Designing a minibinder against CheW

A protein surface that mixes nonpolar side chains with charged groups and exposed loop backbone poses a double problem: a binder must cover the greasy parts without stranding polar groups away from water. The site considered here, on the chemotaxis protein CheW from Oceanospirillaceae, was such a surface, and the binder was a 72-residue helical protein.

Target sequence: MKWITFCVEDEDYCHQVSSVKEVLRYEEPVPVPGAPDFVAGIINVRGEVMVVLDTRIIMGLPPFQMTDASRIICLELPEGNFGLLVDSVSEMIDFEDSQLDQGAQPTITGSSMMIKGTYKDEKGLKIAIDVDTFVANYIEERQAALA

Starting binder: NSNMEKFTKEQREGFEKFVEKLEAAKKFFEENRGKLSYDEIIEIIREEFRKAGFSEKVVKILITLLKLILAQ

The predicted pose of the binder on its target:
Amino acid sequence: MKWITFCVEDEDYCHQVSSVKEVLRYEEPVPVPGAPDFVAGIINVRGEVMVVLDTRIIMGLPPFQMTDASRIICLELPEGNFGLLVDSVSEMIDFEDSQLDQGAQPTITGSSMMIKGTYKDEKGLKIAIDVDTFVANYIEERQAALA
Amino acid sequence: NSNMEKFTKEQREGFEKFVEKLEAAKKFFEENRGKLSYDEIIEIIREEFRKAGFSEKVVKILITLLKLILAQ
């Protein structure tokens, strides 16, 4: 299966390409009052509204700083279209889920709910993430507490 | 006098409508919690978003974003 690789705070990440719609240059999201801090805001892409998620906040990393390399990875998920705010996007790679190491967790404050595992190749270690599982689990865990 | 502003004004109005409907949905949820189930309230709100003229893709985003707001 194919994975898009990207960088956040000097760490390499990857996400399955199957849900990736496109990659956009950064544009400043419009804030949504009352949303969790990891929701950077909303943007309009060719008439469609998309929620932009701040990957740094989700992972407990230092605040995001915009550069010319900054990108928004657009995902088409069951809960709607989401954008991942990332520091840069690099190549696509091929590997199978069975090649993920789920026992070696990097020390990341924030949300282990998004991490599927790690993959290491000749270029280094990549943290595989699953955004649709993160969004669904965040809602479900809090919805159960409100019941 | 709004011809040049129509492109940006329409975008601003679209975002403002989105945020206004989301805030109204949050208020409706708070007014009806304990009277209706979570799922019943969400379904009423979903229909209200549809009646407001949002596309199904935007309705999904509004509902998910509402759930994220409520989940805090």

All structures and outcomes below were model-based predictions, untested by experiment. Each design mutated the running best, initially the starting binder, and only improvements were carried forward.

F15L, in the binder's first helix, was favored by the calculation and became the running best. Leucine kept phenylalanine's contacts with target V30, I42, I43 and N44 and added V49. The smaller, more flexible side chain may have fitted this largely nonpolar patch more easily.

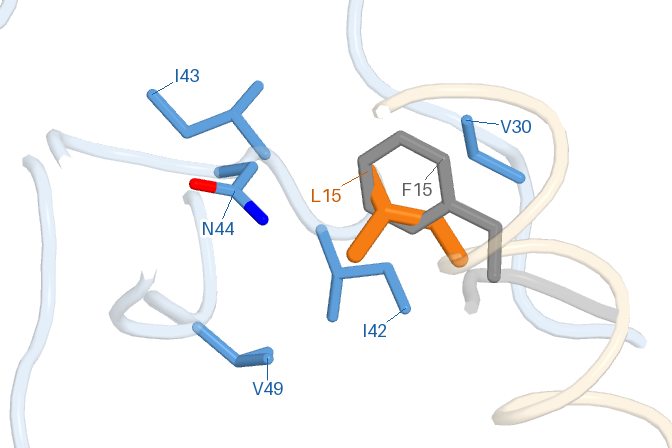
F15L is shown with the old side chain gray, the new one orange, and target V30, I42, I43, N44 and V49 blue. Each close-up shows one of several predicted models, with close polar atoms joined by dashes; some don't hold up in repeat predictions, and the text doesn't count them.

R33K/L68M left predicted binding about the same. In the third helix, methionine kept target P36, Y138 and I139 and exchanged F38 for F82 and V135, apparently an even trade of hydrophobic partners. Binder loop position 33 lost only a glancing contact with target L146.

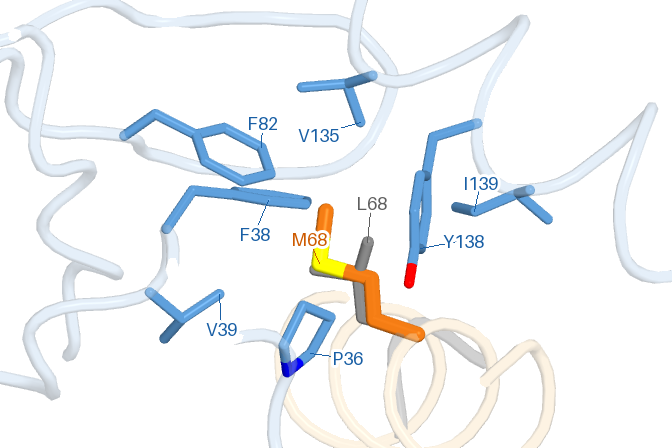
L68M is shown with target P36, F38, F82, V135, Y138 and I139.

L68S weakened predicted binding. Leucine had lain against target P36, F38, Y138 and I139, whereas serine reached only P36. A short, polar side chain probably left this hydrophobic pocket underfilled.

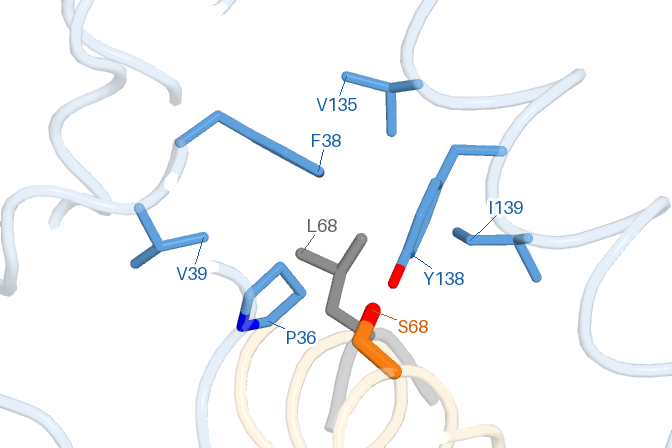
L68S is shown among target P36, F38, Y138 and I139.

L70M/Q72G, at the binder's C-terminal end, was disfavored by the calculation. Position 70 only grazed target L146 before and after, while glycine gave up glutamine's packing against target A35 and P36. That loss was a plausible cause, though neither mutation was tried alone.

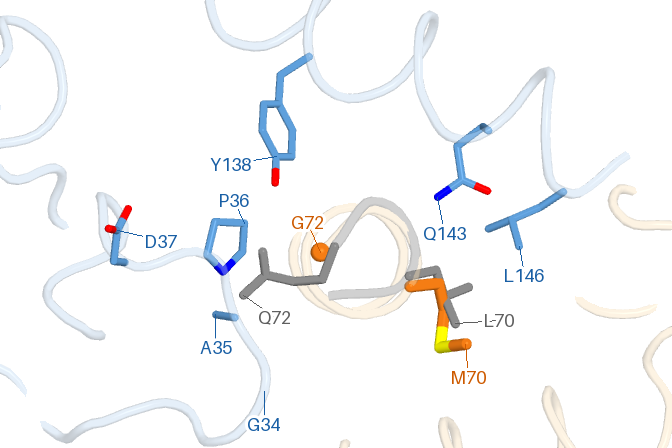
L70M/Q72G is shown with target A35, P36, Y138 and L146.

V19A, in the first helix, gave a poorer predicted binder. Valine had rested on target P33, but alanine found no lasting partner, and binder L15 lost target V30. Alanine was probably too short to reach the target loop.

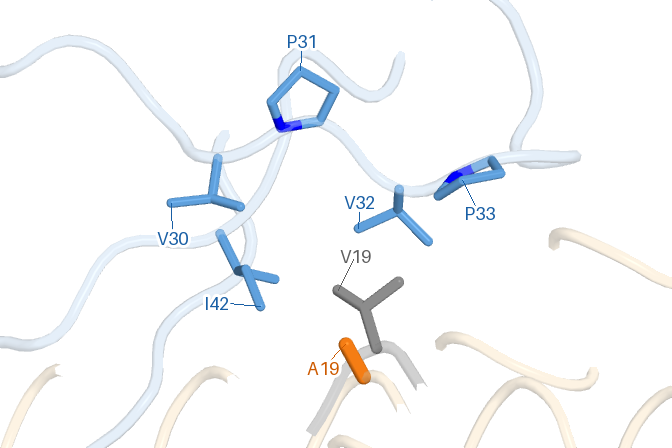
V19A is shown beside target V30, V32, P33 and I42.

I69H/L70T made predicted binding much weaker. In the third helix, isoleucine's packing against target V32, G34 and A35 gave way to a histidine hydrogen bond with the G34 backbone, while position 70 stayed marginal. Histidine may have fitted poorly, or threonine may have destabilized the helix; the pair could not separate these explanations.

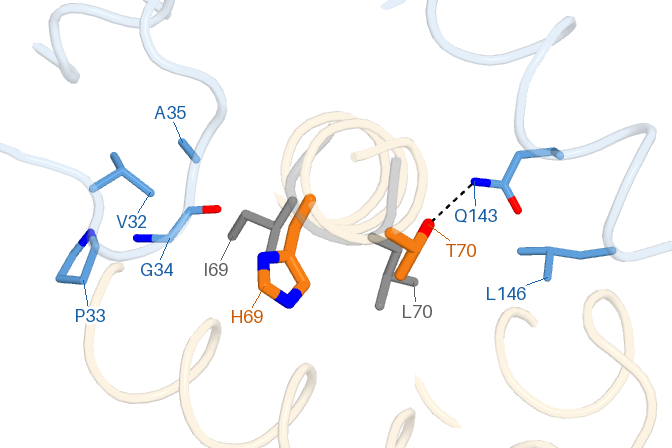
I69H/L70T is shown with target V32, G34, A35 and L146.

Y38L/T64S was neither favored nor disfavored. In the second helix, leucine kept tyrosine's contact with target L146 but lost Q143. In the third, serine preserved threonine's hydrogen bond to the backbone of target E79, suggesting that either hydroxyl could serve.

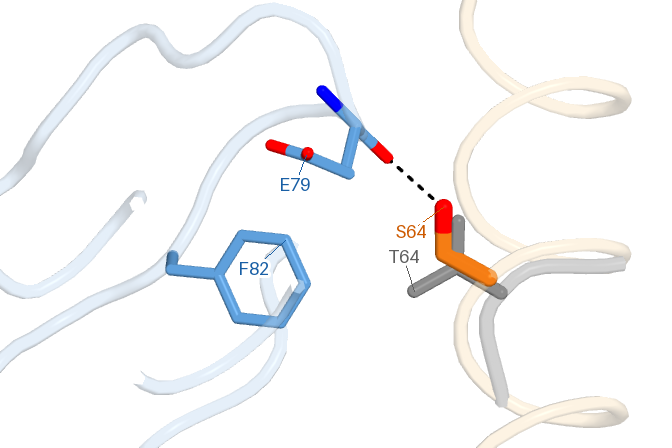
T64S is shown next to target E79 and F82.

R12N/L22Y, in the first helix, was strongly disfavored by the calculation. Arginine had hydrogen-bonded to the backbone of target E28, and leucine had brushed target V32. The mutant could not be placed reliably on the target, so its contacts offered no explanation.

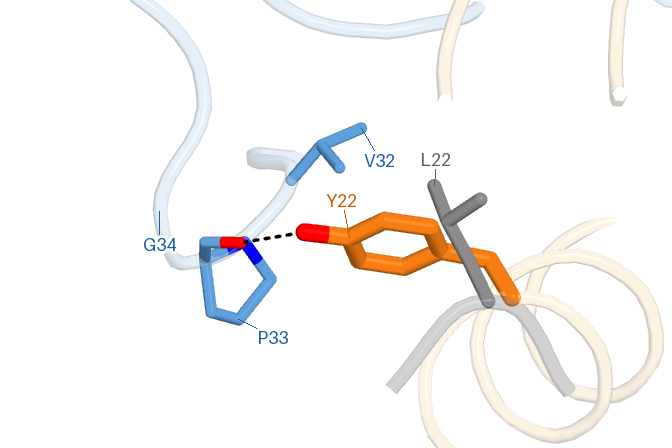
L22Y is shown near target V32, P33 and G34.

R33F/L68N produced a far poorer predicted binder, also without a trustworthy binding geometry. Replacing the leucine among target P36, F38, Y138 and I139 with a polar amide was probably costly, as serine had been. A contribution from the new phenylalanine in the binder's loop could not be excluded.

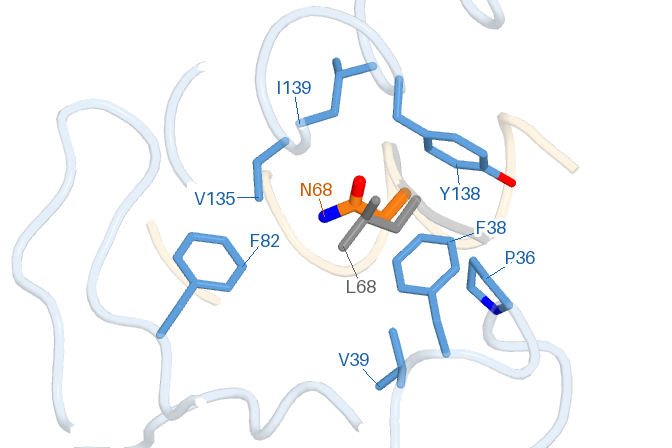
L68N is shown with target P36, F38, Y138 and I139.

D39S, in the second helix, made no appreciable difference to predicted binding. Aspartate's hydrogen bond to target Q143 disappeared, and binder Y38 formed one instead. The original bond therefore seemed replaceable, and an unlikely explanation for the earlier setbacks in which it had also vanished.

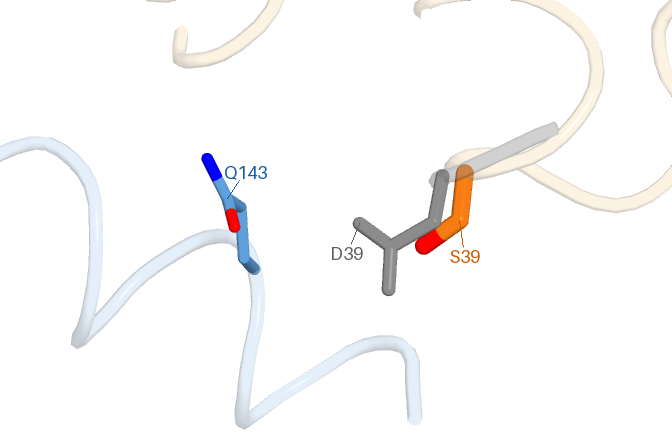
D39S is shown beside target Q143.

Q11N/I69S was about level with the running best. In the first helix, asparagine still touched target N44 but lost glutamine's hydrogen bond to it. Serine only skimmed target G34, A35 and P36, so isoleucine's closer packing on that loop appeared dispensable, at least in this pair.

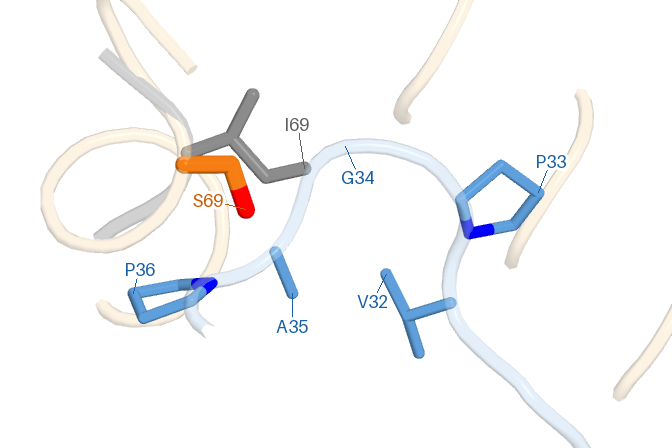
I69S is shown along target V32, G34, A35 and P36.

L15I/L70I led to weaker predicted binding. Position 15 kept target V30, I42 and N44 but lost I43 and V49, while position 70 remained at the fringe near target L146. Branching closer to the backbone may have spoiled the fit at 15, although either mutation could have contributed.

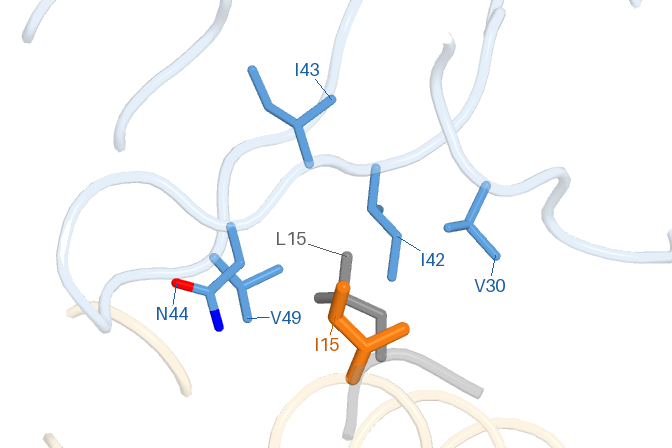
L15I is shown with target V30, I42, I43, N44 and V49.

F7Y/S55N, in two binder loops, strengthened predicted binding and became the running best. Phenylalanine had made no persistent contact, whereas tyrosine lay against target N44 and hydrogen-bonded to its backbone and to target E27. Position 55 had no stable partner before or after. The added hydroxyl suited this polar edge, but its effect was not isolated.

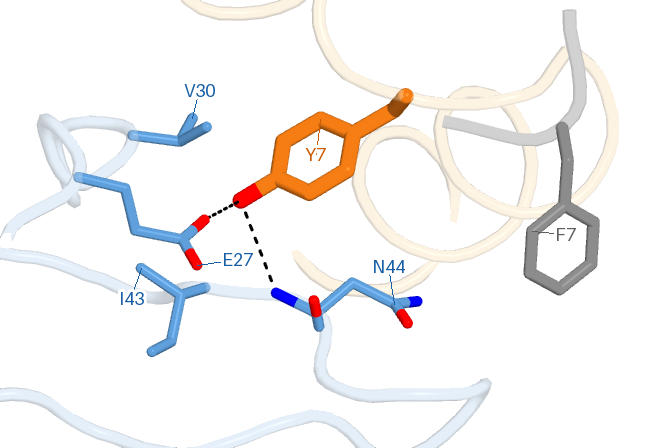
F7Y is shown with target E27 and N44, the old binder superimposed on the new pose.

I61T, in the third helix, gave a better predicted binder and was carried forward. Isoleucine had leaned on target G80; threonine instead hydrogen-bonded to the backbone of target N81. A small hydroxyl-bearing residue probably complemented this exposed backbone better than hydrocarbon did.

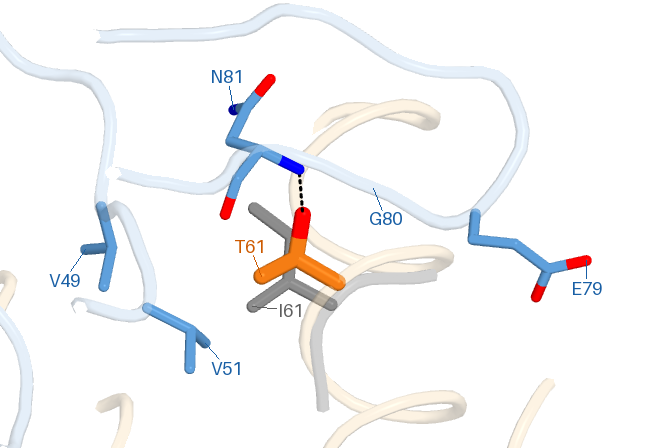
I61T is shown near target E79, G80 and N81.

L15N/I69M left predicted binding essentially unchanged. Asparagine lost target I42 and V49 but gained V30 and a hydrogen bond to the N44 backbone, while methionine added target V32 to G34 and A35. Binder Y7 lost its contacts with target E27 and N44. Gains and losses may have cancelled.

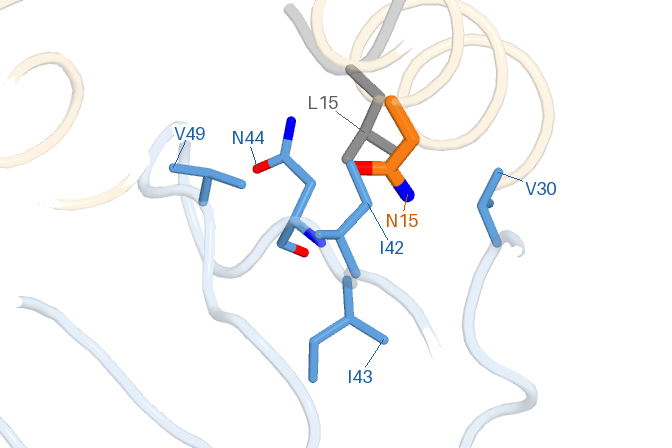
L15N is shown among target V30, I42, N44 and V49.

K6R/Q72M, near the binder's two ends, was neutral in the calculation. Arginine lost lysine's faint contact with target E27. Methionine kept target P36 and traded a hydrogen bond to the G34 backbone for packing against A35. Binder Y7 again lost its hydrogen bonds, a caution against treating them as essential.

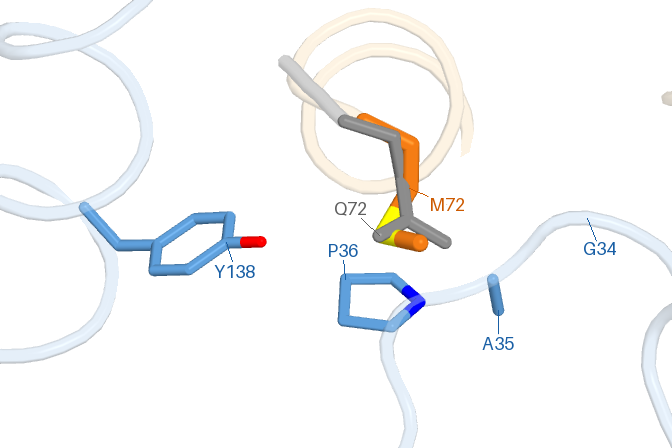
Q72M is shown beside target G34, A35 and P36.

K57E, in the third helix, yielded a comparable predicted binder. Lysine had contacted target E76, G80 and N81 and hydrogen-bonded to the L77 backbone; glutamate merely brushed target E48 and N81. The contacts did not explain why a charge reversal beside acidic residues was tolerated.

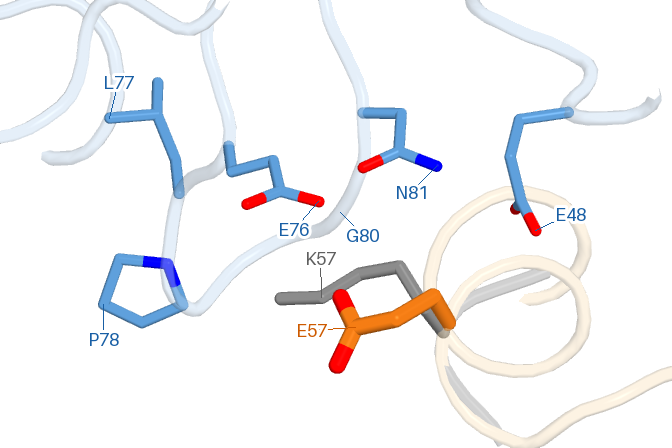
K57E is shown with target E48, E76, L77, G80 and N81.

V19L/L68M was favored by the calculation and became the running best. Valine had by then only grazed target I42, whereas leucine packed against both V32 and I42. Methionine retained target P36, F38, V135, Y138 and I139 and added F82. Because V19A had been disfavored and R33K/L68M neutral, longer reach at 19 was a plausible source of the gain, though those designs had a different background.

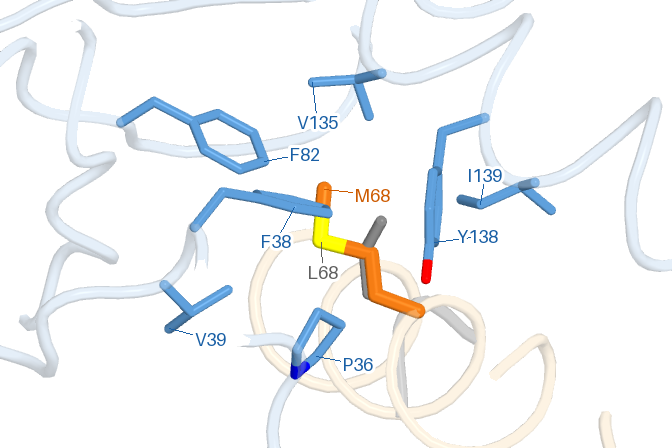
L68M is shown among target P36, F38, F82, V135, Y138 and I139.

The overall best design carried F7Y/F15L/V19L/S55N/I61T/L68M. It was a far better predicted binder than the start, with a confidently modelled interface.

Final binder: NSNMEKYTKEQREGLEKFLEKLEAAKKFFEENRGKLSYDEIIEIIREEFRKAGFNEKVVKTLITLLKMILAQ

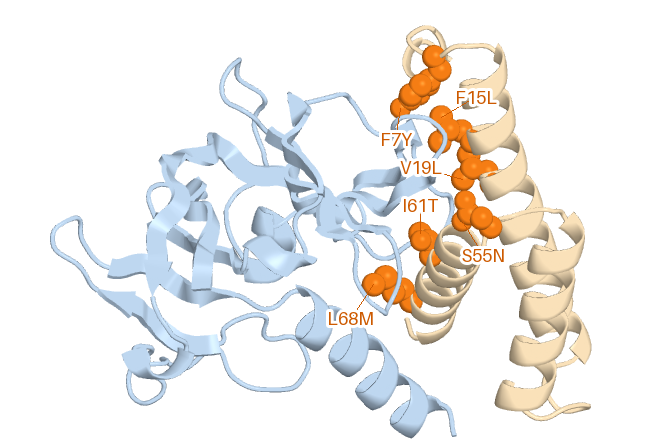
The final complex is shown with the target pale blue, the binder pale orange, and side chains that differ from the start as orange spheres.

Taken together, the predictions favored a binder that covered two hydrophobic regions. Leucine or methionine at binder position 68 filled the pocket around target P36, F38, Y138 and I139, with binder L65 nearby on target V32, V39 and V51. Binder L15, F18 and L19 covered the patch around target I42. Leucine was preferred to phenylalanine at 15, although asparagine was tolerated alongside I69M.

Around these regions, the predictions favored polar partners for the target's backbone: threonine at binder position 61 for target N81, with threonine or serine serving at 64 for target E79. Binder Y7 and N55 were favored as a pair, and in the final model they hydrogen-bonded to target E27 and E48, respectively. Binder positions 39 and 57 tolerated the changes tried. The calculation argued against small polar residues at 68 and alanine at 19, and against the pairs R12N/L22Y, I69H/L70T, L15I/L70I and L70M/Q72G, whose individual effects remained unresolved.